Designing a nanobody against a HicA family toxin

The target is a type II toxin-antitoxin system HicA family toxin from Actinomycetes.

Target sequence: MNSKDVRQLIKKLKAQGFEATPTKGGHWLVKKGSVRVTTLPGTPSDPRSLKNCIAALKRHGYTP

Starting nanobody (the binder), numbered sequentially along the chain: QVQLQESGGGLVQAGGSLRLSCAASGSTFIFDDMGWYRQAPGKLRELVAAILIDGYTDYADSVKGRFTISRDNAKNTVYLQMNSLKAEDTAVYYCNAEYFEGSRRSDYWGQGTQVTVSS

In silico complex, binder last:
Amino acid sequence: MNSKDVRQLIKKLKAQGFEATPTKGGHWLVKKGSVRVTTLPGTPSDPRSLKNCIAALKRHGYTP
Amino acid sequence: QVQLQESGGGLVQAGGSLRLSCAASGSTFIFDDMGWYRQAPGKLRELVAAILIDGYTDYADSVKGRFTISRDNAKNTVYLQMNSLKAEDTAVYYCNAEYFEGSRRSDYWGQGTQVTVSS
Repeated sequence: MNSKDVRQLIKKLKAQGFEATPTKGGHWLVKKGSVRVTTLPGTPSDPRSLKNCIAALKRHGYTP
Repeated sequence: QVQLQESGGGLVQAGGSLRLSCAASGSTFIFDDMGWYRQAPGKLRELVAAILIDGYTDYADSVKGRFTISRDNAKNTVYLQMNSLKAEDTAVYYCNAEYFEGSRRSDYWGQGTQVTVSS
């Protein structure tokens, strides 16, 4: 998964009421309202890390 | 104040085409990401297409091969060419633009334009 795939995921999240903000180190902080949901890496190196992030998003209402 | 204005929506027969435009005013910068979202009554808003400043594009699976996103940075405008329209494409289409400055993100939305596809 490359950085453009992460940017695409972020746009899907924005459609569903999440906010994603770039952080130093190339990561993205994802919130829903005032709740911090997860941090997405800008360039994922581990597919299991991404699966864990998606699980957190689903727990907070993300529908893929 | 940055403002996004959509145009080109309307009523069209299934199989037809429309071209949406979204012009930005009040901006002194070129946006990083631009895109189109849509929302049909009773459904979640969904990403339709996105285009990055370097020309990278991505599309929802449901519109691949039928819709084409493009941008004109000199006019600060993003376009959506919609071909082979289907009833399921009926929705309000929203323009979105994003600008990043370090850890700051500026997010701008248009008011939406209705697209109605009749059989």

All structures and effects described here are computed predictions, and none has been verified by measurement.

Variant 1. L52P replaces Leu52 in the binder's CDR2. The starting design has no reliable docked position, so the leucine has no known partners. When introduced into this binder, L52P is predicted to impair binding. The variant also lacks a reliable position, so contacts cannot explain the decline, and the starting design is kept.

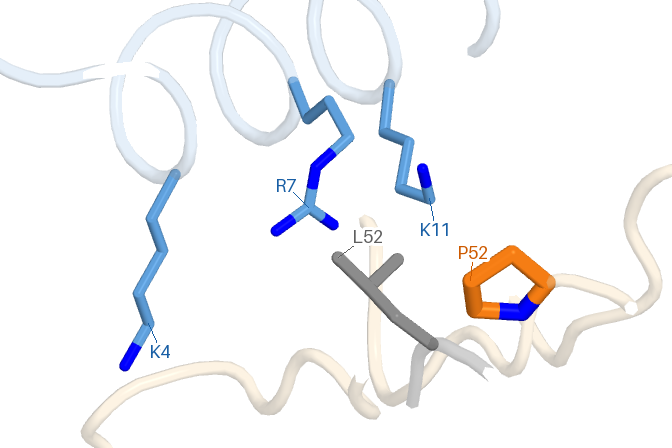
L52P near target Lys4, Arg7 and Lys11, with the old side chain gray, the new one orange and target residues blue. Each close-up shows one of several predicted models, with close polar atoms joined by dashes; the text counts only contacts that most of the models share.

Variant 2. D33Q in CDR1 and E98W in CDR3 replace acidic residues whose contacts are likewise unknown. Predicted affinity for this pair is compromised, and it is dropped. No dependable complex emerges. Removing negative charge may be unhelpful against a target rich in lysine and arginine.

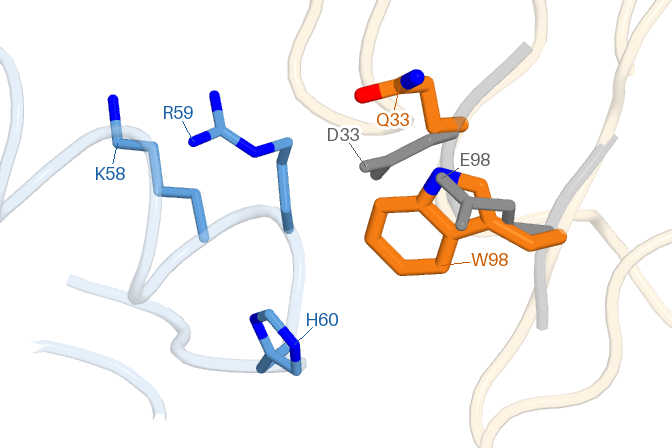
E98W and D33Q, with the old binder laid onto the new pose, near target Lys58, Arg59 and His60.

Variant 3. D32E lengthens an acid in CDR1, and F100E exchanges a CDR3 aromatic ring for an acid. Neither old residue has established contacts. When these enter the starting design, modelled binding declines, so neither is kept. The docking remains uncertain and offers no explanation, but extra negative charge is evidently not enough in itself.

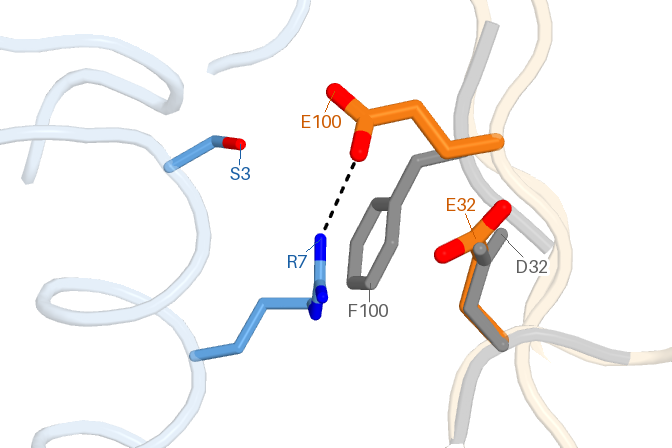
F100E and D32E, with the old binder laid onto the new pose, near target Ser3 and Arg7.

Variant 4. L52E and Y56L replace CDR2 residues that have no defined partners in the starting design. Under these replacements, the interface is expected to become stronger, and this becomes the best design so far. A credible complex now appears: binder Glu52 forms salt bridges with target Arg7 and Lys11, while binder Leu56 rests against target Lys4. An acid facing this basic helix plausibly anchors the loop, although the gain belongs to the pair.

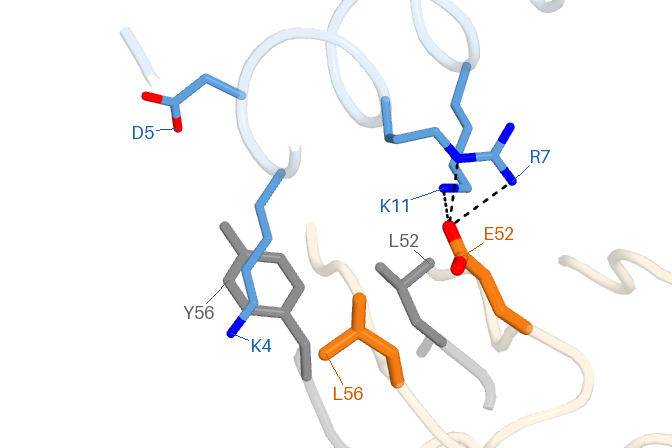
L52E and Y56L beside target Lys4, Asp5, Arg7 and Lys11.

Variant 5. S103D and R105N both alter CDR3. Ser103 only grazes target Thr21 and Pro22, whereas Arg105 lies against the target strand at Glu19 and Thr21 and forms a salt bridge with Glu19. The pair renders the binder much less potent in the prediction and is discarded. The complex is no longer well defined. Losing the arginine's charge pairing and placing an acid near target Glu19 could each contribute.

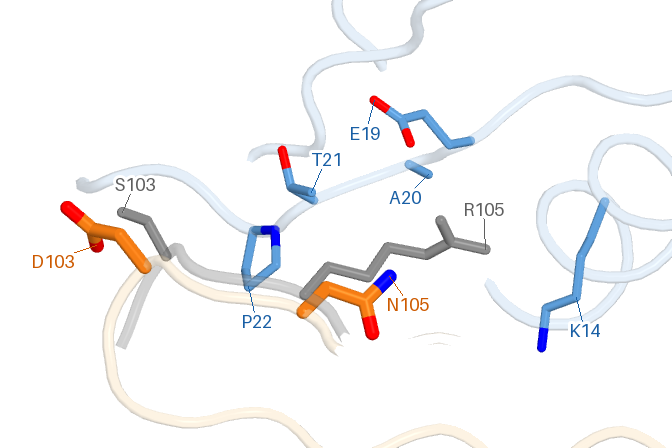
R105N and S103D, with the variant laid onto the earlier design's pose, near target Lys14, Glu19, Thr21 and Pro22.

Variant 6. D54R replaces a CDR2 aspartate with no lasting target contact, and F100L replaces a CDR3 ring that rests on target Thr21 and Pro22. This variant, set against the best design so far, is a stronger predicted binder, and both replacements are carried forward. Arg54 has no lasting partner either, and Leu100 keeps the contact with Pro22. Elsewhere, binder Asn96 settles against target Lys14, and binder Asp107 gains a salt bridge to it. The smaller side chain may let CDR3 seat better, but a contribution from Arg54 cannot be excluded.

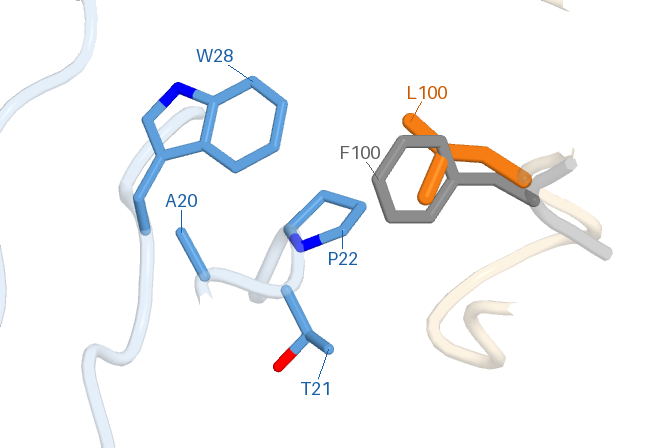
F100L beside target Ala20, Thr21, Pro22 and Trp28.

Variant 7. E52K reverses the charge of binder Glu52, which in the current design forms a salt bridge with target Lys11. When introduced into this binder, E52K is predicted to impair binding severely, so Glu52 stays. No reliable docking survives. This lone replacement is good evidence that the position matters: a lysine probably both forfeits the salt bridge and is repelled by target Arg7 and Lys11.

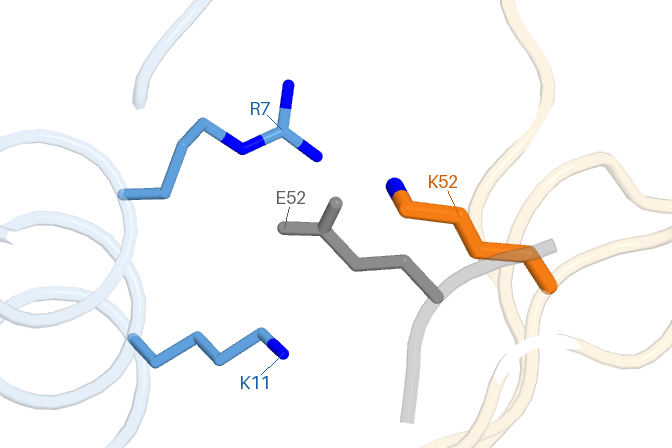
E52K beside target Arg7 and Lys11.

Variant 8. E52S and D58N neutralize two CDR2 acids. Both form salt bridges with target Lys11, and Asp58 also leans on target Gln8 and Lys11. Computed affinity for the pair is heavily compromised, and it is rejected. The binder loses its defined position. Weaker attraction to Lys11 is a likely cause, though the two acids need not matter equally.

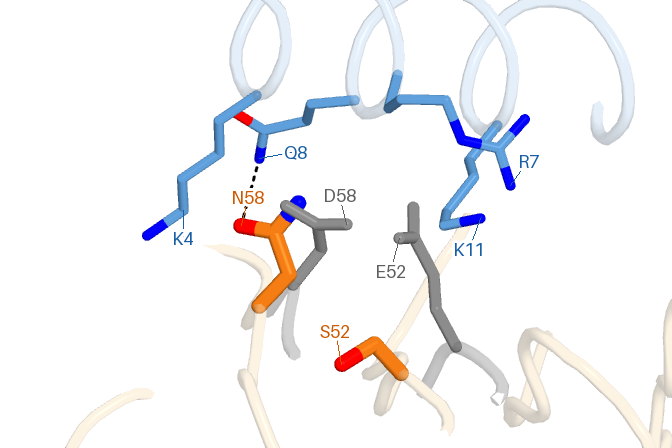
D58N and E52S near target Lys4, Arg7, Gln8 and Lys11.

Variant 9. E52G removes the side chain that pairs with target Lys11, and L100Q makes polar the residue resting on target Pro22. When these enter the best design so far, predicted binding declines sharply, and neither is retained. The model finds no convincing complex. Glycine cannot supply the charge, and glutamine probably suits the nonpolar proline ring less well than leucine does, but their shares cannot be separated.

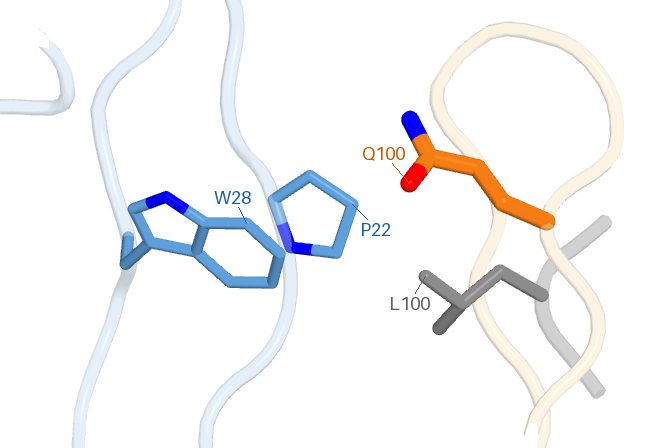
L100Q beside target Pro22 and Trp28.

Variant 10. N96L and S103A remove polar groups from CDR3. Asn96 lies against target Lys14 and hydrogen bonds to it, while Ser103 just brushes target Thr21 and Pro22. Under these replacements, the interface is expected to become far weaker, so both are dropped. The docking becomes unreliable. Leucine cannot accept a hydrogen bond from lysine, which makes N96L the likelier cause, although it is not tested alone.

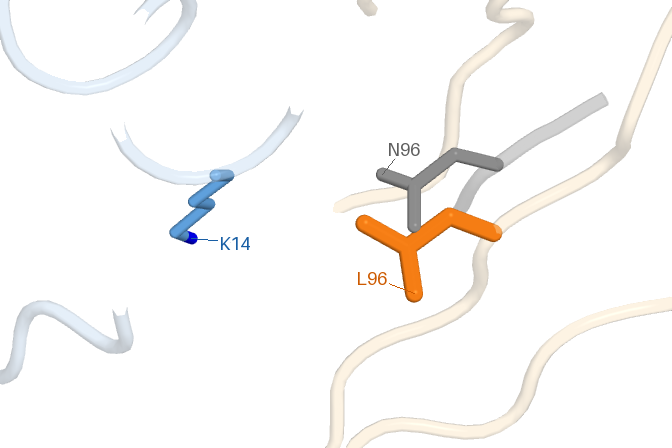
N96L beside target Lys14.

Variant 11. E98D shortens the CDR3 acid that forms a salt bridge with target Lys14. It renders the binder neither more nor less potent, as far as the prediction can tell, and Glu98 is kept. Asp98 preserves the bridge, although binder Asp33 loses its own to target Lys11. Position 98 seems to tolerate either length of acid.

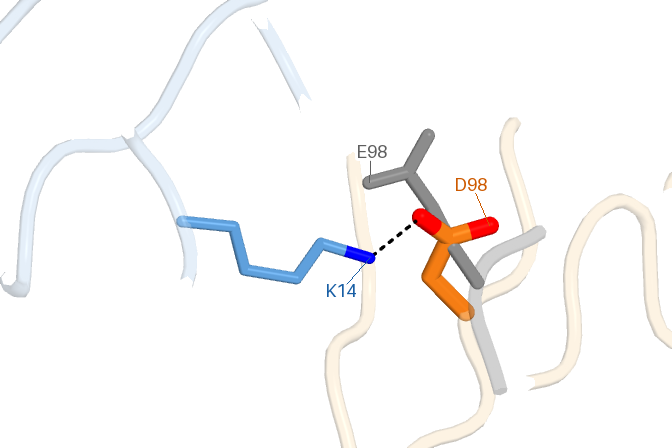
E98D beside target Lys14.

Variant 12. E52Y puts an aromatic ring in place of the acid paired with target Lys11. R105E reverses the charge of the arginine that lies on target Glu19 and Thr21 and pairs with Glu19. This variant, set against the best design so far, is a much weaker predicted binder and is set aside. It still docks: Tyr52 lies against target Lys4, Arg7 and Lys11, and Glu105 touches target Pro22 and pairs with Lys14. Binder Asp33 gains contacts with target Arg7 and Lys11, and binder Tyr37 hydrogen bonds to the Lys11 backbone. However, binder Asp58 loses its bridge to Lys11, and binder Asn96 lets go of Lys14. The new contacts apparently cannot make up for the original ones.

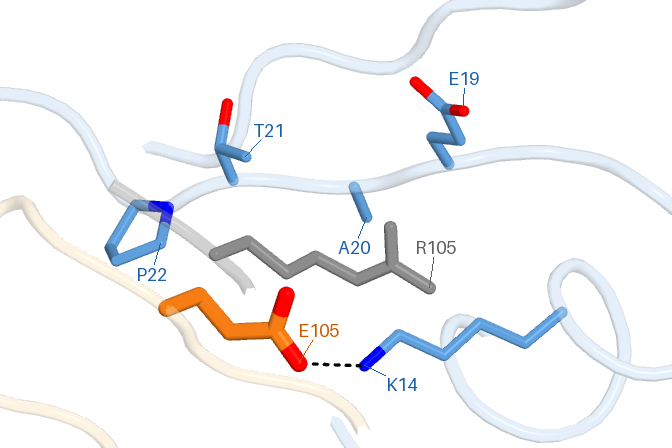
R105E near target Lys14, Glu19, Thr21 and Pro22.

Variant 13. D33Y replaces the CDR1 acid that bridges to both target Lys11 and Lys14. D58H replaces the CDR2 acid that touches target Gln8 and pairs with Lys11. When introduced together, they are predicted to impair binding greatly, and neither is kept. No trustworthy complex remains. Both exchange a small acid for a ring, so lost charge and crowding are each plausible causes.

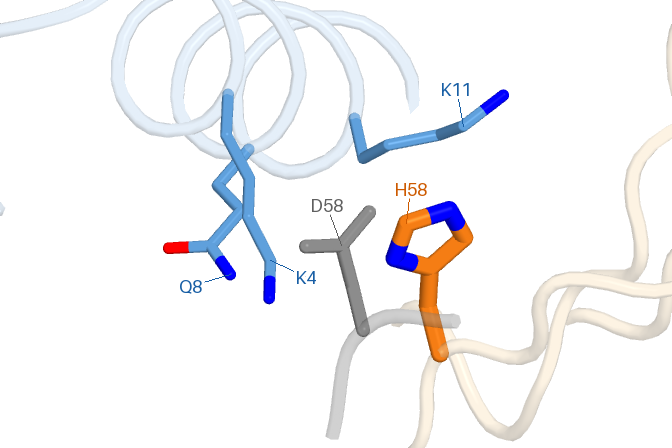
D58H near target Lys4, Gln8 and Lys11.

Variant 14. E52G again removes the acid paired with target Lys11, now alongside R105F, which replaces the arginine lying on target Glu19 and Thr21. Modelled affinity is severely compromised, and the pair is discarded. Gly52 makes no lasting contact, and Phe105 lies on target Pro22 and Trp28 instead. Binder Asp33 gains contacts with target Arg7 and Lys11, and binder Leu56 with Lys4. Meanwhile binder Leu44, Asp58 and Asn96 lose contacts with target Thr63, Lys11 and Lys14, respectively. Added nonpolar contact seems a poor exchange for the lost salt bridges.

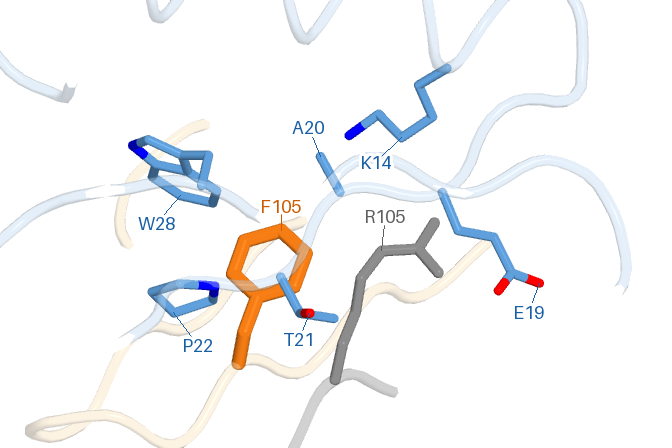
R105F near target Lys14, Glu19, Thr21, Pro22 and Trp28.

Variant 15. D58S replaces the CDR2 aspartate that touches target Gln8 and Lys11 and forms a salt bridge with the latter. When D58S enters the best design so far, predicted binding improves, and it is carried forward. Ser58 keeps only the Gln8 contact, and binder Asp107 loses its bridge to target Lys14. In return, binder Asp33 and Glu52 close against target Lys11, and binder Leu47 against Lys12. The smaller residue may let the helix sit closer. The charge at 58 is thus dispensable here, which suggests that variants 8 and 13 suffer from their other replacements or from a poor fit at 58.

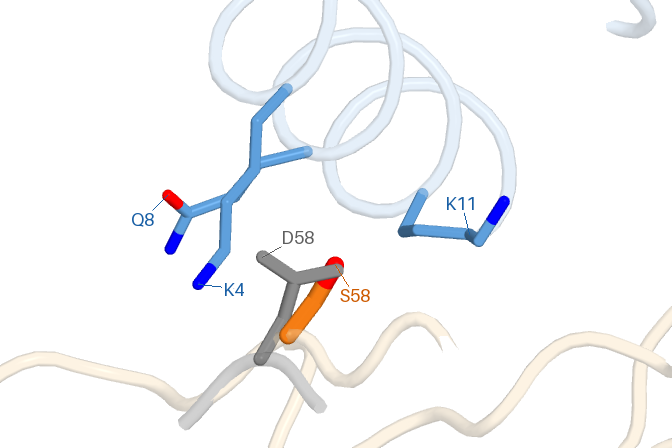
D58S near target Lys4, Gln8 and Lys11.

Variant 16. S58H enlarges the serine resting on target Gln8, and D107R reverses the charge of a CDR3 residue that now only skims target Lys14. Under this pair, the interface is expected to become much weaker, so both are rejected. The binder again has no dependable position. Histidine may crowd the helix and arginine may repel Lys14, but neither effect is isolated.

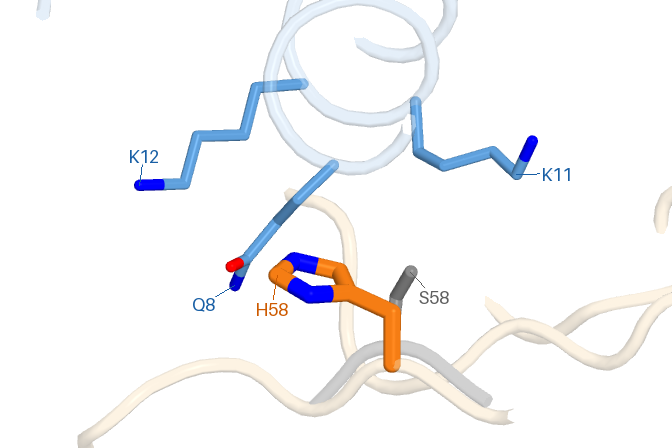
S58H, with the variant laid onto the earlier design's pose, near target Gln8, Lys11 and Lys12.

The best design overall is variant 15, which carries L52E, D54R, Y56L, D58S and F100L. It is predicted to bind far better than the start, with a confidently modelled interface.

Final sequence: QVQLQESGGGLVQAGGSLRLSCAASGSTFIFDDMGWYRQAPGKLRELVAAIEIRGLTSYADSVKGRFTISRDNAKNTVYLQMNSLKAEDTAVYYCNAEYLEGSRRSDYWGQGTQVTVSS

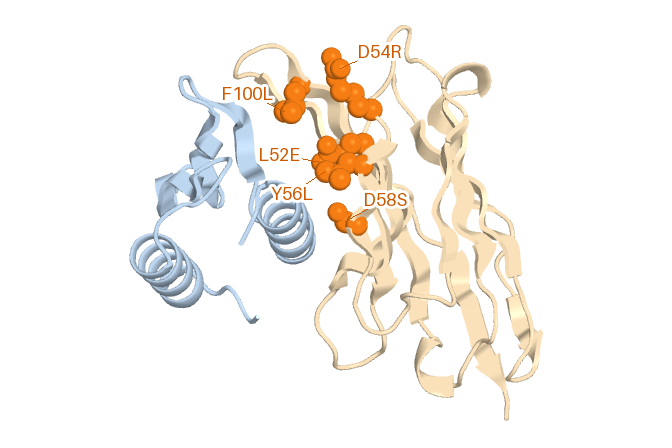
The whole final complex, with the target pale blue, the binder pale orange and side chains that differ from the start as orange spheres.

The predictions favor a binder that meets the target's basic helix with well-placed acids. Binder Glu52 pairs with target Arg7 and Lys11, Asp33 with Lys11 and Lys14, and Glu98 with Lys14, where aspartate serves about as well. Binder Asn96 adds a hydrogen bond to Lys14. Position 58, facing target Gln8, does best with the small, neutral serine, and the backbone of neighboring Tyr59 hydrogen bonds to the same glutamine.

Nonpolar contacts surround this charged center. Binder Leu56 rests on target Lys4 and Arg7, and Leu100 on Pro22 and Trp28. Framework residues Tyr37, Leu47 and Trp109 cover the helix from Lys11 to Ala15, while binder Arg105 supplies a positive partner for target Glu19.

The predictions most clearly disfavor lysine at 52, and every variant that gives up Glu52 fares far worse. They also argue against replacing Asp33, Asn96 or Arg105, or placing histidine at 58 or arginine at 107, although that evidence comes only from paired replacements.